Design review: a 73-residue minibinder on the helical face of an Hpt domain

The most distinctive residue of this site is a histidine. In Hpt domains, a conserved histidine of this kind carries the phosphoryl group in phosphorelay signalling. The target here is an Hpt domain-containing protein from Maritalea, and the binder is a two-helix minibinder laid across the helices around that histidine.

Target sequence: MANAASRVVQKSTGHTSEGHERWIDLVFLGRQTMGNKSLEIEILKLFRSQLDIHLSQLAHLEDDTQLRVRLHTIKGAAHGVGAIEVGQLAAKAEKELLDTGHVQPSAMNRLRYAVQQTSDFIGELLTTK
Starting binder sequence: MSEEEKIERLLEEIERDALEVVKEMFKIVERSLSERGEEVTEEHLRFPDEYYKGMKKSAEELIEELRRRMRRR

Backbone model:
Amino acid sequence: MANAASRVVQKSTGHTSEGHERWIDLVFLGRQTMGNKSLEIEILKLFRSQLDIHLSQLAHLEDDTQLRVRLHTIKGAAHGVGAIEVGQLAAKAEKELLDTGHVQPSAMNRLRYAVQQTSDFIGELLTTK
Amino acid sequence: MSEEEKIERLLEEIERDALEVVKEMFKIVERSLSERGEEVTEEHLRFPDEYYKGMKKSAEELIEELRRRMRRR
Repeated sequence: MANAASRVVQKSTGHTSEGHERWIDLVFLGRQTMGNKSLEIEILKLFRSQLDIHLSQLAHLEDDTQLRVRLHTIKGAAHGVGAIEVGQLAAKAEKELLDTGHVQPSAMNRLRYAVQQTSDFIGELLTTK
Repeated sequence: MSEEEKIERLLEEIERDALEVVKEMFKIVERSLSERGEEVTEEHLRFPDEYYKGMKKSAEELIEELRRRMRRR
């Protein structure tokens, strides 16, 4: 069975003012929800709320186990809905933690930024519909 | 807490989080279709089902990698 969380090819189209498929690959998500737009909207609402929870939990970590849980969960959730950049950055941070026992602040900052941008992007999508 | 106990708790927490999300997804599917007068089919449940299977498989892979690294020390 092909895993929908497998690598999604990033499209480089140039200009950023037209929206960013790197935050959510809507073609992928639409395929996964079989074109059911109502379901797609509700899944995006759920994912956005989960991103807000993840950001809060990343700010209040107590130990490395909690960090591993959080990074793994973010990675898997992102891959499930097509959140390419969040998924890639969470995976890189998870690998750094596995390899070195630490995650550099810059890697965490990039992840937090992508999570915030993705949440904002979803919010914009929901208000234009 | 031993390292094996930390790994077991890691798996438990990941699975618990994944189940909560999947339960919300099932509720969303049922509500969305009921509001449209549509019945839930197995195709509608494919997304949450594949989401859960993917989260579970990746959690198992992470756990195996952590155990492998502990033995290679």

The histidine is target His72. Around it lie a greasy patch (target Leu39, Ile43 and Leu46), small residues (target Gly76, Ala77 and Gly80), and charged ones (target Arg68, Arg70, Lys95 and Asp99). In the starting design, binder helix 1 runs along target Val69, Arg70 and the greasy patch, while helix 2 covers target Gly76, His72 and Leu98. Structures and outcomes alike are computed: the rankings are forecasts of interface quality, and no experiment stands behind them.

The first trial combined F47W/S58T/L62Y, all on helix 2. Phe47 packed against target Leu29, Gln32, Ile43 and Gly80, Ser58 hydrogen-bonded to target His72, and Leu62 sat against target His72 and Leu98. The triple variant was a poorer predicted binder, and the incumbent stayed. Its modelled pose was too uncertain to read contacts from, so the fault cannot be assigned to any one substitution.

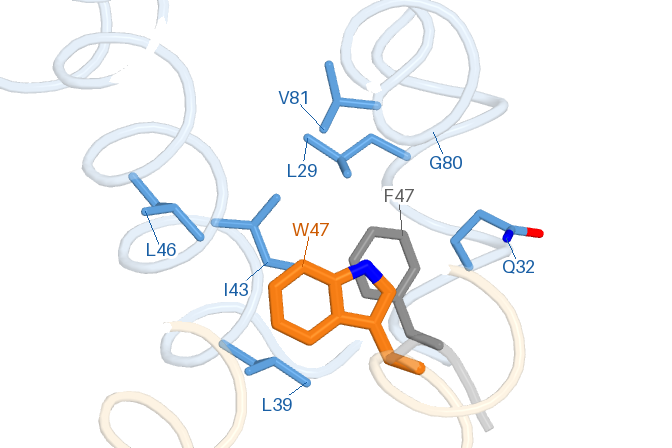
Close-up of F47W, with the old side chain in gray, the new one in orange and target residues, including Leu29, Gln32, Ile43 and Gly80, in blue. These views use one predicted model apiece and draw its polar contacts as dashes; the text goes by what most predictions agree on, which may be fewer bonds.

The second trial, again from the starting design, was L10F/M25L/A59K. On helix 1, Leu10 packed on target Arg68 and Val69, and Met25 on target Ile43 and Leu46. On helix 2, the backbone of Ala59 hydrogen-bonded to target His72. Predicted affinity decreased by a large margin, and the substitutions were dropped. No reliable contacts could be drawn for the new side chains; the added bulk or the lysine's charge may have been unwelcome, but the trial does not separate them.

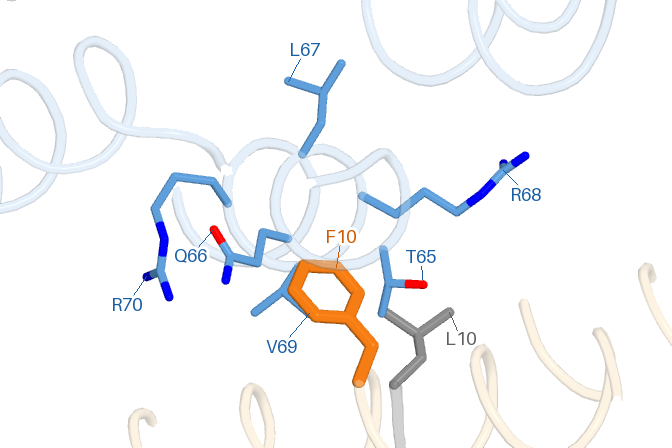
Close-up of L10F, the variant laid onto the earlier design's pose, with target Thr65, Arg68, Val69 and Arg70.

Next came I14R/D17P/F47Y. Ile14 packed on target Val69 and His72, Asp17 formed a salt bridge with target Arg70, and Phe47 held the contacts already described. The combination was predicted to be very harmful, and the starting design remained the incumbent. The model gave no trustworthy placement for the three residues. Proline fits poorly inside a helix and cannot replace an acid's charge, so D17P is a plausible contributor, though not a proven one.

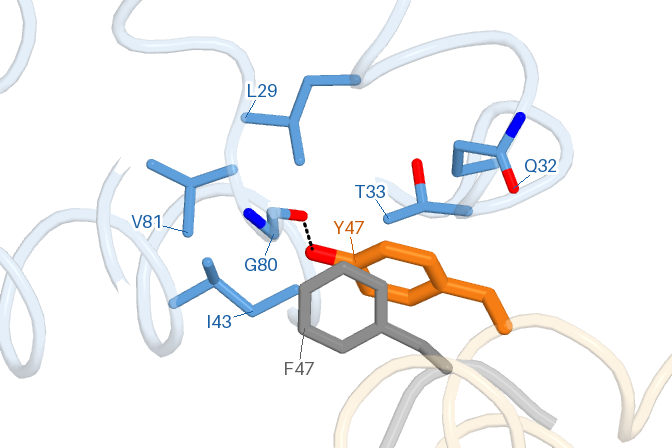
Close-up of F47Y, with target Leu29, Gln32, Thr33, Ile43 and Gly80.

The fourth trial tested F47W alone, against the same Phe47 contacts. It proved neutral, about level with the incumbent, and was not carried forward. Trp47 packed only on target Ile43, and binder Tyr51 lost target Gly80, while binder Arg9 gained a salt bridge with target Asp63 and packed on target Thr65. One large aromatic seems able to stand in for the other, so the first trial's loss probably involved S58T, L62Y or the combination.

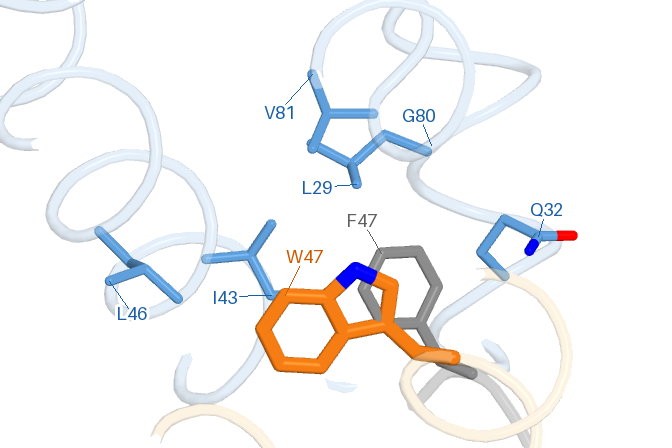
Close-up of F47W on its own, with target Leu29, Gln32, Ile43, Leu46 and Gly80.

L66Y followed. Leu66, on helix 2, packed on target Arg68 and Leu98. This single substitution underperformed badly in silico, and leucine was kept. The variant's pose was not dependable enough to show what Tyr66 touched; a likely reason is that the bulkier, more polar ring suited this leucine-lined spot less well.

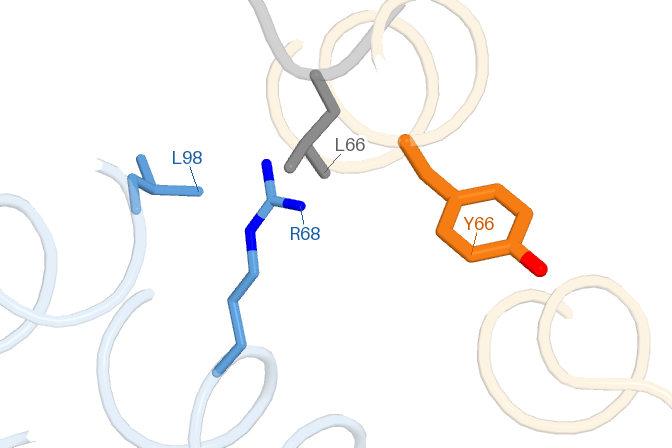
Close-up of L66Y, with target Arg68 and Leu98.

The sixth trial joined D17E/R46K/Y51V. Asp17 made the salt bridge with target Arg70, Arg46 had no steady target contact, and Tyr51 packed on target Ala77 and Gly80. Together they outperformed the incumbent in silico, and all three were carried forward. Glu17 kept the salt bridge and also packed on target Val69, Lys46 still touched nothing steadily, and Val51 kept only target Gly80. Elsewhere, binder Ser58 gained a hydrogen bond to target Lys75 and Glu65 packed on target Leu98, while Leu10 and Glu13 lost target Val69 and Ser32 lost its hydrogen bond to target Ser38. Glutamate's longer reach may have helped, but the trial does not isolate it.

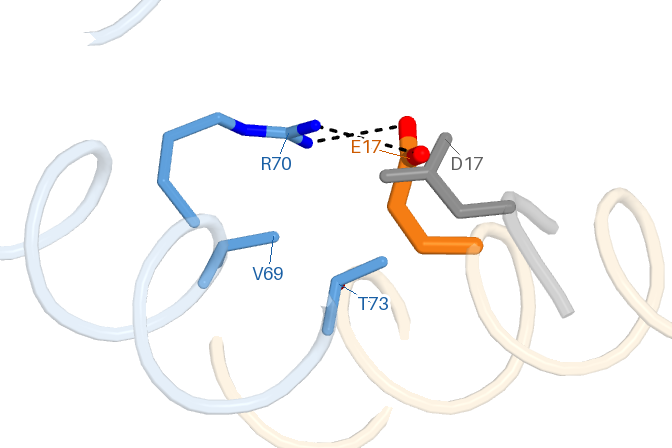
Close-up of D17E, with target Val69, Arg70 and Thr73.

V21P was tried on this new incumbent. Val21, midway along helix 1, lightly touched target Gln50, Thr73 and Ala77. The variant was a poorer predicted binder and was set aside. Pro21 had no steady target contact. Binder Ala18 gained target Thr73 and Leu33 gained target Leu39, but Ile14 lost target Val69 and Met25 lost target Ile43. Proline's poor fit within a helix is the likely cause.

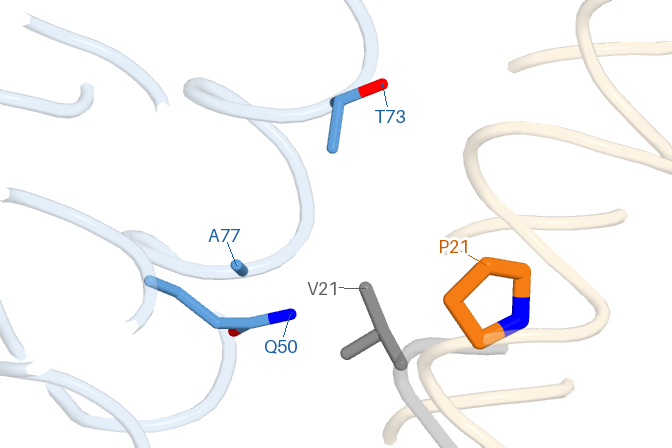
Close-up of V21P, with target Gln50, Thr73 and Ala77.

E17L then replaced the glutamate that packed on target Val69 and formed the salt bridge with target Arg70. Predicted affinity decreased sharply, and Glu17 stayed. The modelled interface was too unsettled to give contacts for Leu17, but leucine has no charge with which to answer the arginine, which probably mattered.

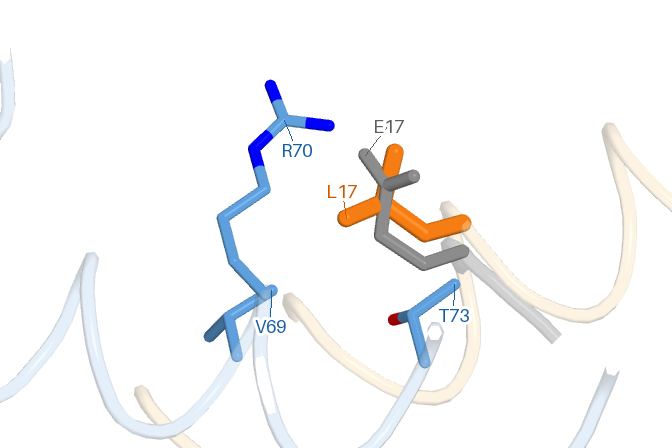
Close-up of E17L, with target Val69, Arg70 and Thr73.

The ninth trial was F47L/E65Q/L66V, all on helix 2. Phe47 packed on target Leu29, Gln32 and Ile43, while Glu65 and Leu66 both packed on target Leu98. The result was a much poorer predicted binder, so none was kept. Contacts could not be read with confidence. Two of the substitutions shrink greasy side chains, which may have cost packing, but their shares are unknown.

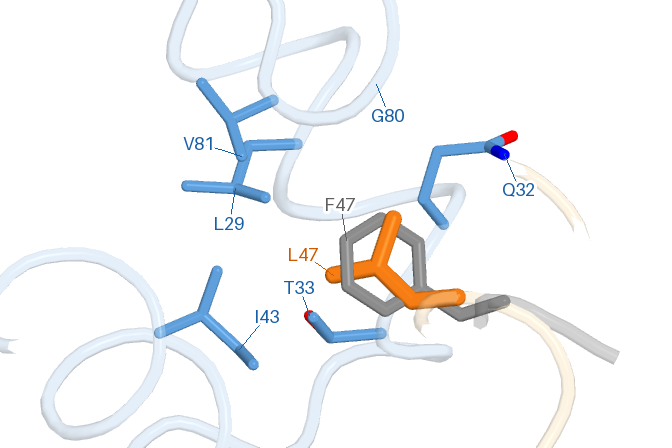
Close-up of F47L, with target Leu29, Gln32, Thr33, Ile43 and Gly80.

E13I changed a helix 1 residue that only grazed target Thr65 and Val69. It was predicted to be harmful, and Glu13 was retained. Ile13 did pack on target Val69, while binder Met25 lost its contact with target Ile43. These modest shifts do not clearly explain the drop.

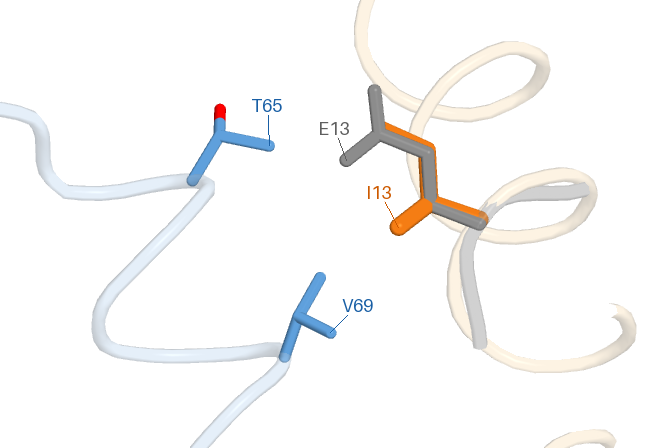
Close-up of E13I, with target Thr65 and Val69.

V21T/F47S/A59N came next. Val21 lightly touched target Gln50, Thr73 and Ala77, Phe47 packed on target Leu29, Gln32 and Ile43, and the backbone of Ala59 hydrogen-bonded to target His72. The triple variant underperformed by a wide margin in silico, leaving the incumbent in place. No new contacts could be trusted. Serine is far smaller and more polar than phenylalanine, so F47S may have contributed, though the trial cannot show it.

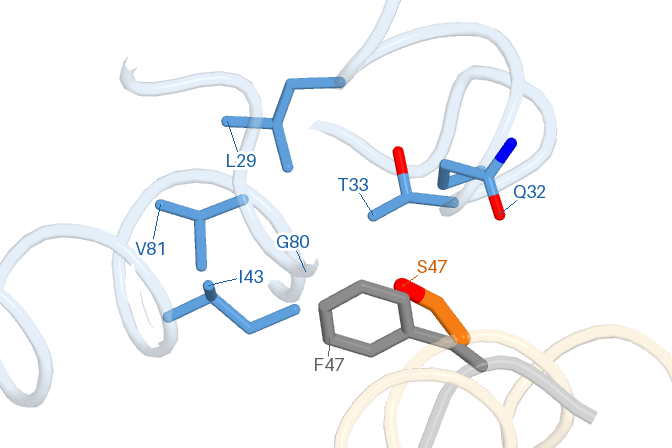
Close-up of F47S, with target Leu29, Gln32, Thr33, Ile43 and Gly80.

The twelfth trial was R36E/M55R/L66F. Arg36, at the end of helix 1, brushed target Asn36 and Ser38; on helix 2, Met55 packed on target Thr73 and Gly76, and Leu66 on target Leu98. Together they made a far poorer predicted binder and were discarded. With no dependable pose, the contacts cannot apportion the loss.

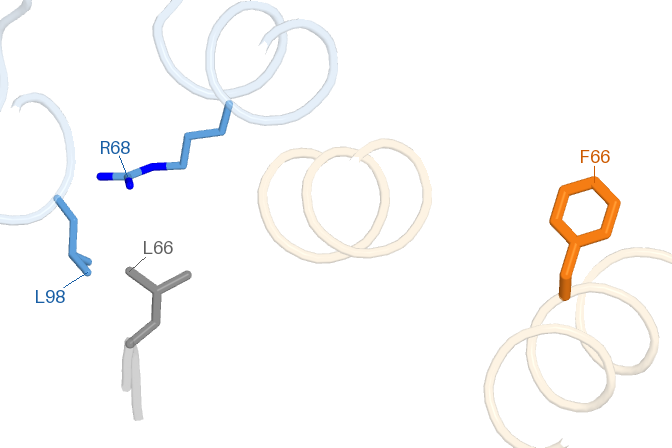
Close-up of L66F, the variant laid onto the earlier design's pose, with target Arg68 and Leu98.

G54Y put a large side chain on helix 2 where Gly54 had made no steady target contact. Predicted affinity increased strongly, and Tyr54 was carried forward. It packed on target Gly76 and His79. Binder Phe47 regained target Gly80 but lost target Leu29, and Ala59 lost its backbone hydrogen bond to target His72. The likely gain is an aromatic ring covering surface that glycine left bare.

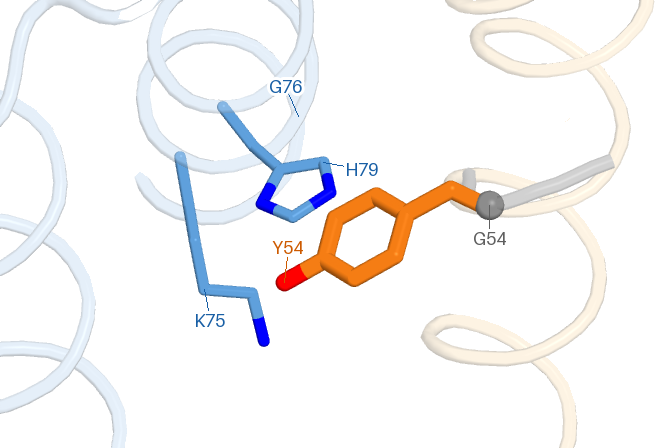
Close-up of G54Y, with target Lys75, Gly76 and His79.

Y54S revisited that position, replacing the tyrosine that packed on target Gly76 and His79. It was a far poorer predicted binder, and Tyr54 stayed. Ser54 had no steady target contact, even though the backbone hydrogen bond from binder Ala59 to target His72 returned and Leu62 packed on target Glu94. Serine is probably too small to replace the ring.

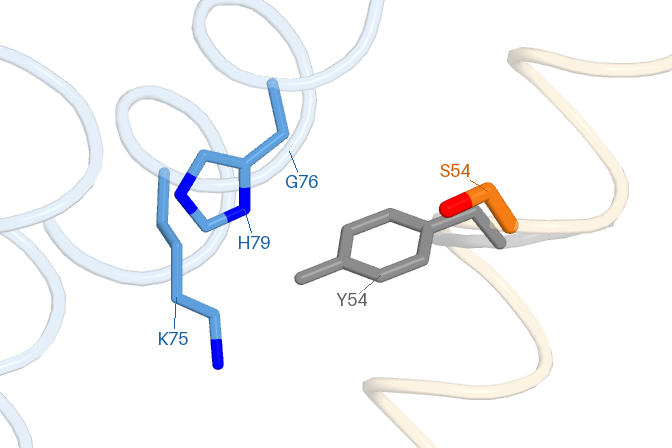
Close-up of Y54S, with target Lys75, Gly76 and His79.

E17Y tested an aromatic where Glu17 formed the salt bridge with target Arg70 and packed on target Thr73. The substitution was predicted to be severely harmful, and glutamate was kept. Tyr17 could not be placed reliably. As with leucine, the missing negative charge is the simplest explanation.

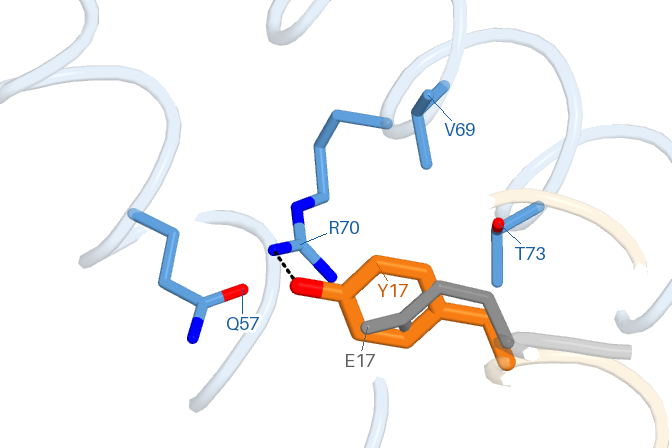
Close-up of E17Y, with target Gln57, Val69, Arg70 and Thr73.

M55Y altered a helix 2 residue that packed on target Thr73 and Gly76 and whose backbone hydrogen-bonded to target His72. In silico it fell far behind the incumbent, so Met55 remained. Yet Tyr55 packed on target His72, Thr73 and Gly76, and its side chain hydrogen-bonded to the backbone of target Thr73 and Ala77. Binder Glu13 also gained target Val69, and Arg69 moved away from the like-charged target Lys95. The contacts do not explain the loss.

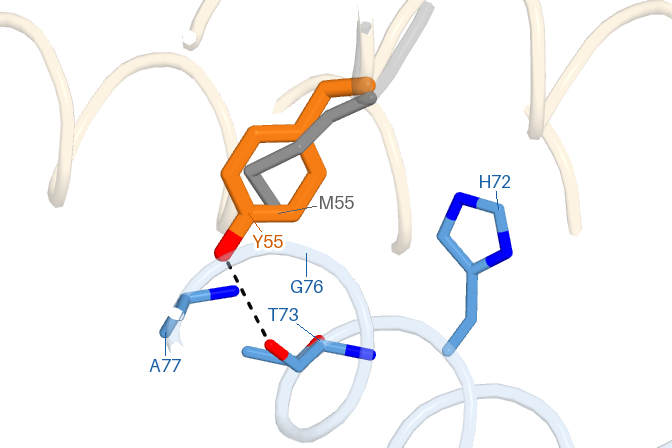
Close-up of M55Y, with target His72, Thr73, Gly76 and Ala77.

M25I exchanged one greasy helix 1 residue for another; Met25 packed on target Ile43. The substitution was predicted to be harmless, with no real change, and methionine was kept. Ile25 held the same contact. Binder Glu13 gained target Val69 and Arg31 a salt bridge with target Glu42, while Val51 lost target Gly80 and Met55 lost target Thr73. Similar greasy character probably accounts for the tie.

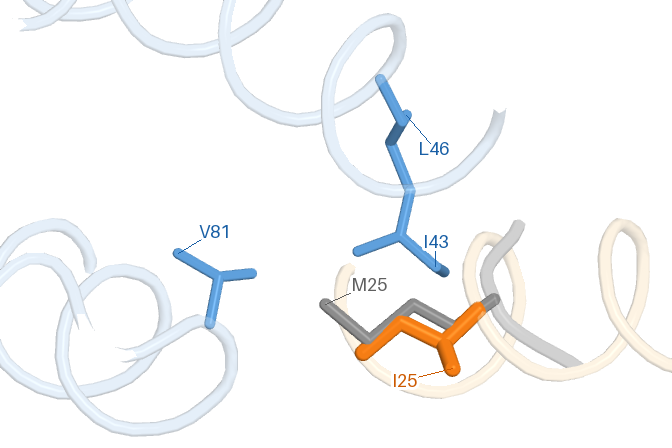
Close-up of M25I, with target Ile43 and Leu46.

R36Q replaced the arginine that only brushed target Asn36. It was a better predicted binder, and Gln36 joined the incumbent. The new side chain hydrogen-bonded to target Asn36 and packed on target Ser38; binder Glu13 also gained target Val69 and Ser32 gained target Leu39. A neutral, polar side chain seems well matched to these polar neighbours.

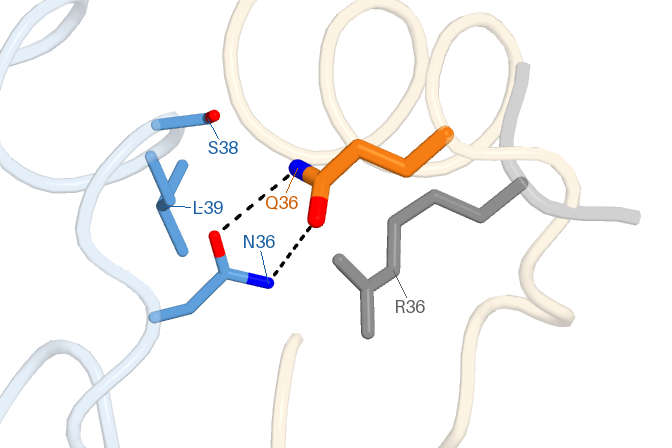
Close-up of R36Q, with target Asn36, Ser38 and Leu39.

A59G trimmed a helix 2 residue that lightly touched target His72. It finished level with the incumbent and was not adopted. Gly59 kept the same light touch, and binder Leu62 gained target Leu98. Losing one small methyl group apparently mattered little.

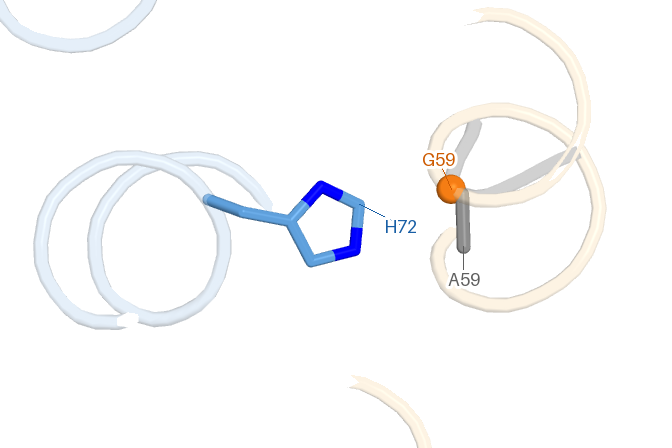
Close-up of A59G, with target His72.

The overall best was therefore the design that took on R36Q, carrying D17E/R46K/Y51V, G54Y and R36Q together. It is a far better predicted binder than the starting design.

Best binder sequence: MSEEEKIERLLEEIEREALEVVKEMFKIVERSLSEQGEEVTEEHLKFPDEVYKYMKKSAEELIEELRRRMRRR

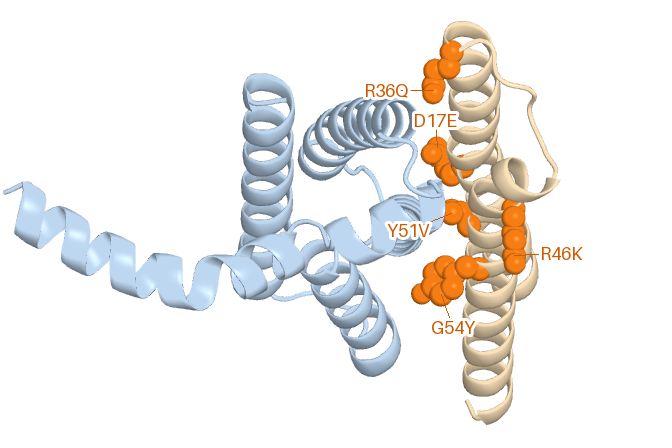
The whole final complex, with the target in pale blue, the binder in pale orange and the side chains that differ from the start as orange spheres.

What the predictions favor is an acid at binder position 17, facing target Arg70. Leucine and tyrosine each failed badly there on their own; glutamate arrived with two other changes, so its edge over aspartate is unproven. Position 54 wants a large aromatic over target Gly76 and His79, since tyrosine far outranked both glycine and serine. Position 36 favors neutral, polar glutamine over arginine beside target Asn36 and Ser38; glutamate was tried only in a losing combination.

Greasy side chains carry much of the rest. Position 66 should stay leucine against target Leu98: tyrosine alone was strongly disfavored, while valine and phenylalanine appeared only in losing combinations. Position 55 favors methionine over tyrosine, for reasons the contacts do not reveal. Position 47 accepted phenylalanine or tryptophan near target Ile43, with tyrosine, leucine and serine untested alone. Position 25 tolerated methionine or isoleucine, and position 59, near target His72, tolerated alanine or glycine.

The things to avoid are proline at position 21 in helix 1, isoleucine in place of Glu13, and any loss of the negative charge facing target Arg70. New contacts alone are no guarantee: M55Y gained several and still ranked far lower. Positions 10, 14, 58, 62 and 65 were changed only in losing groups, so their individual needs remain open.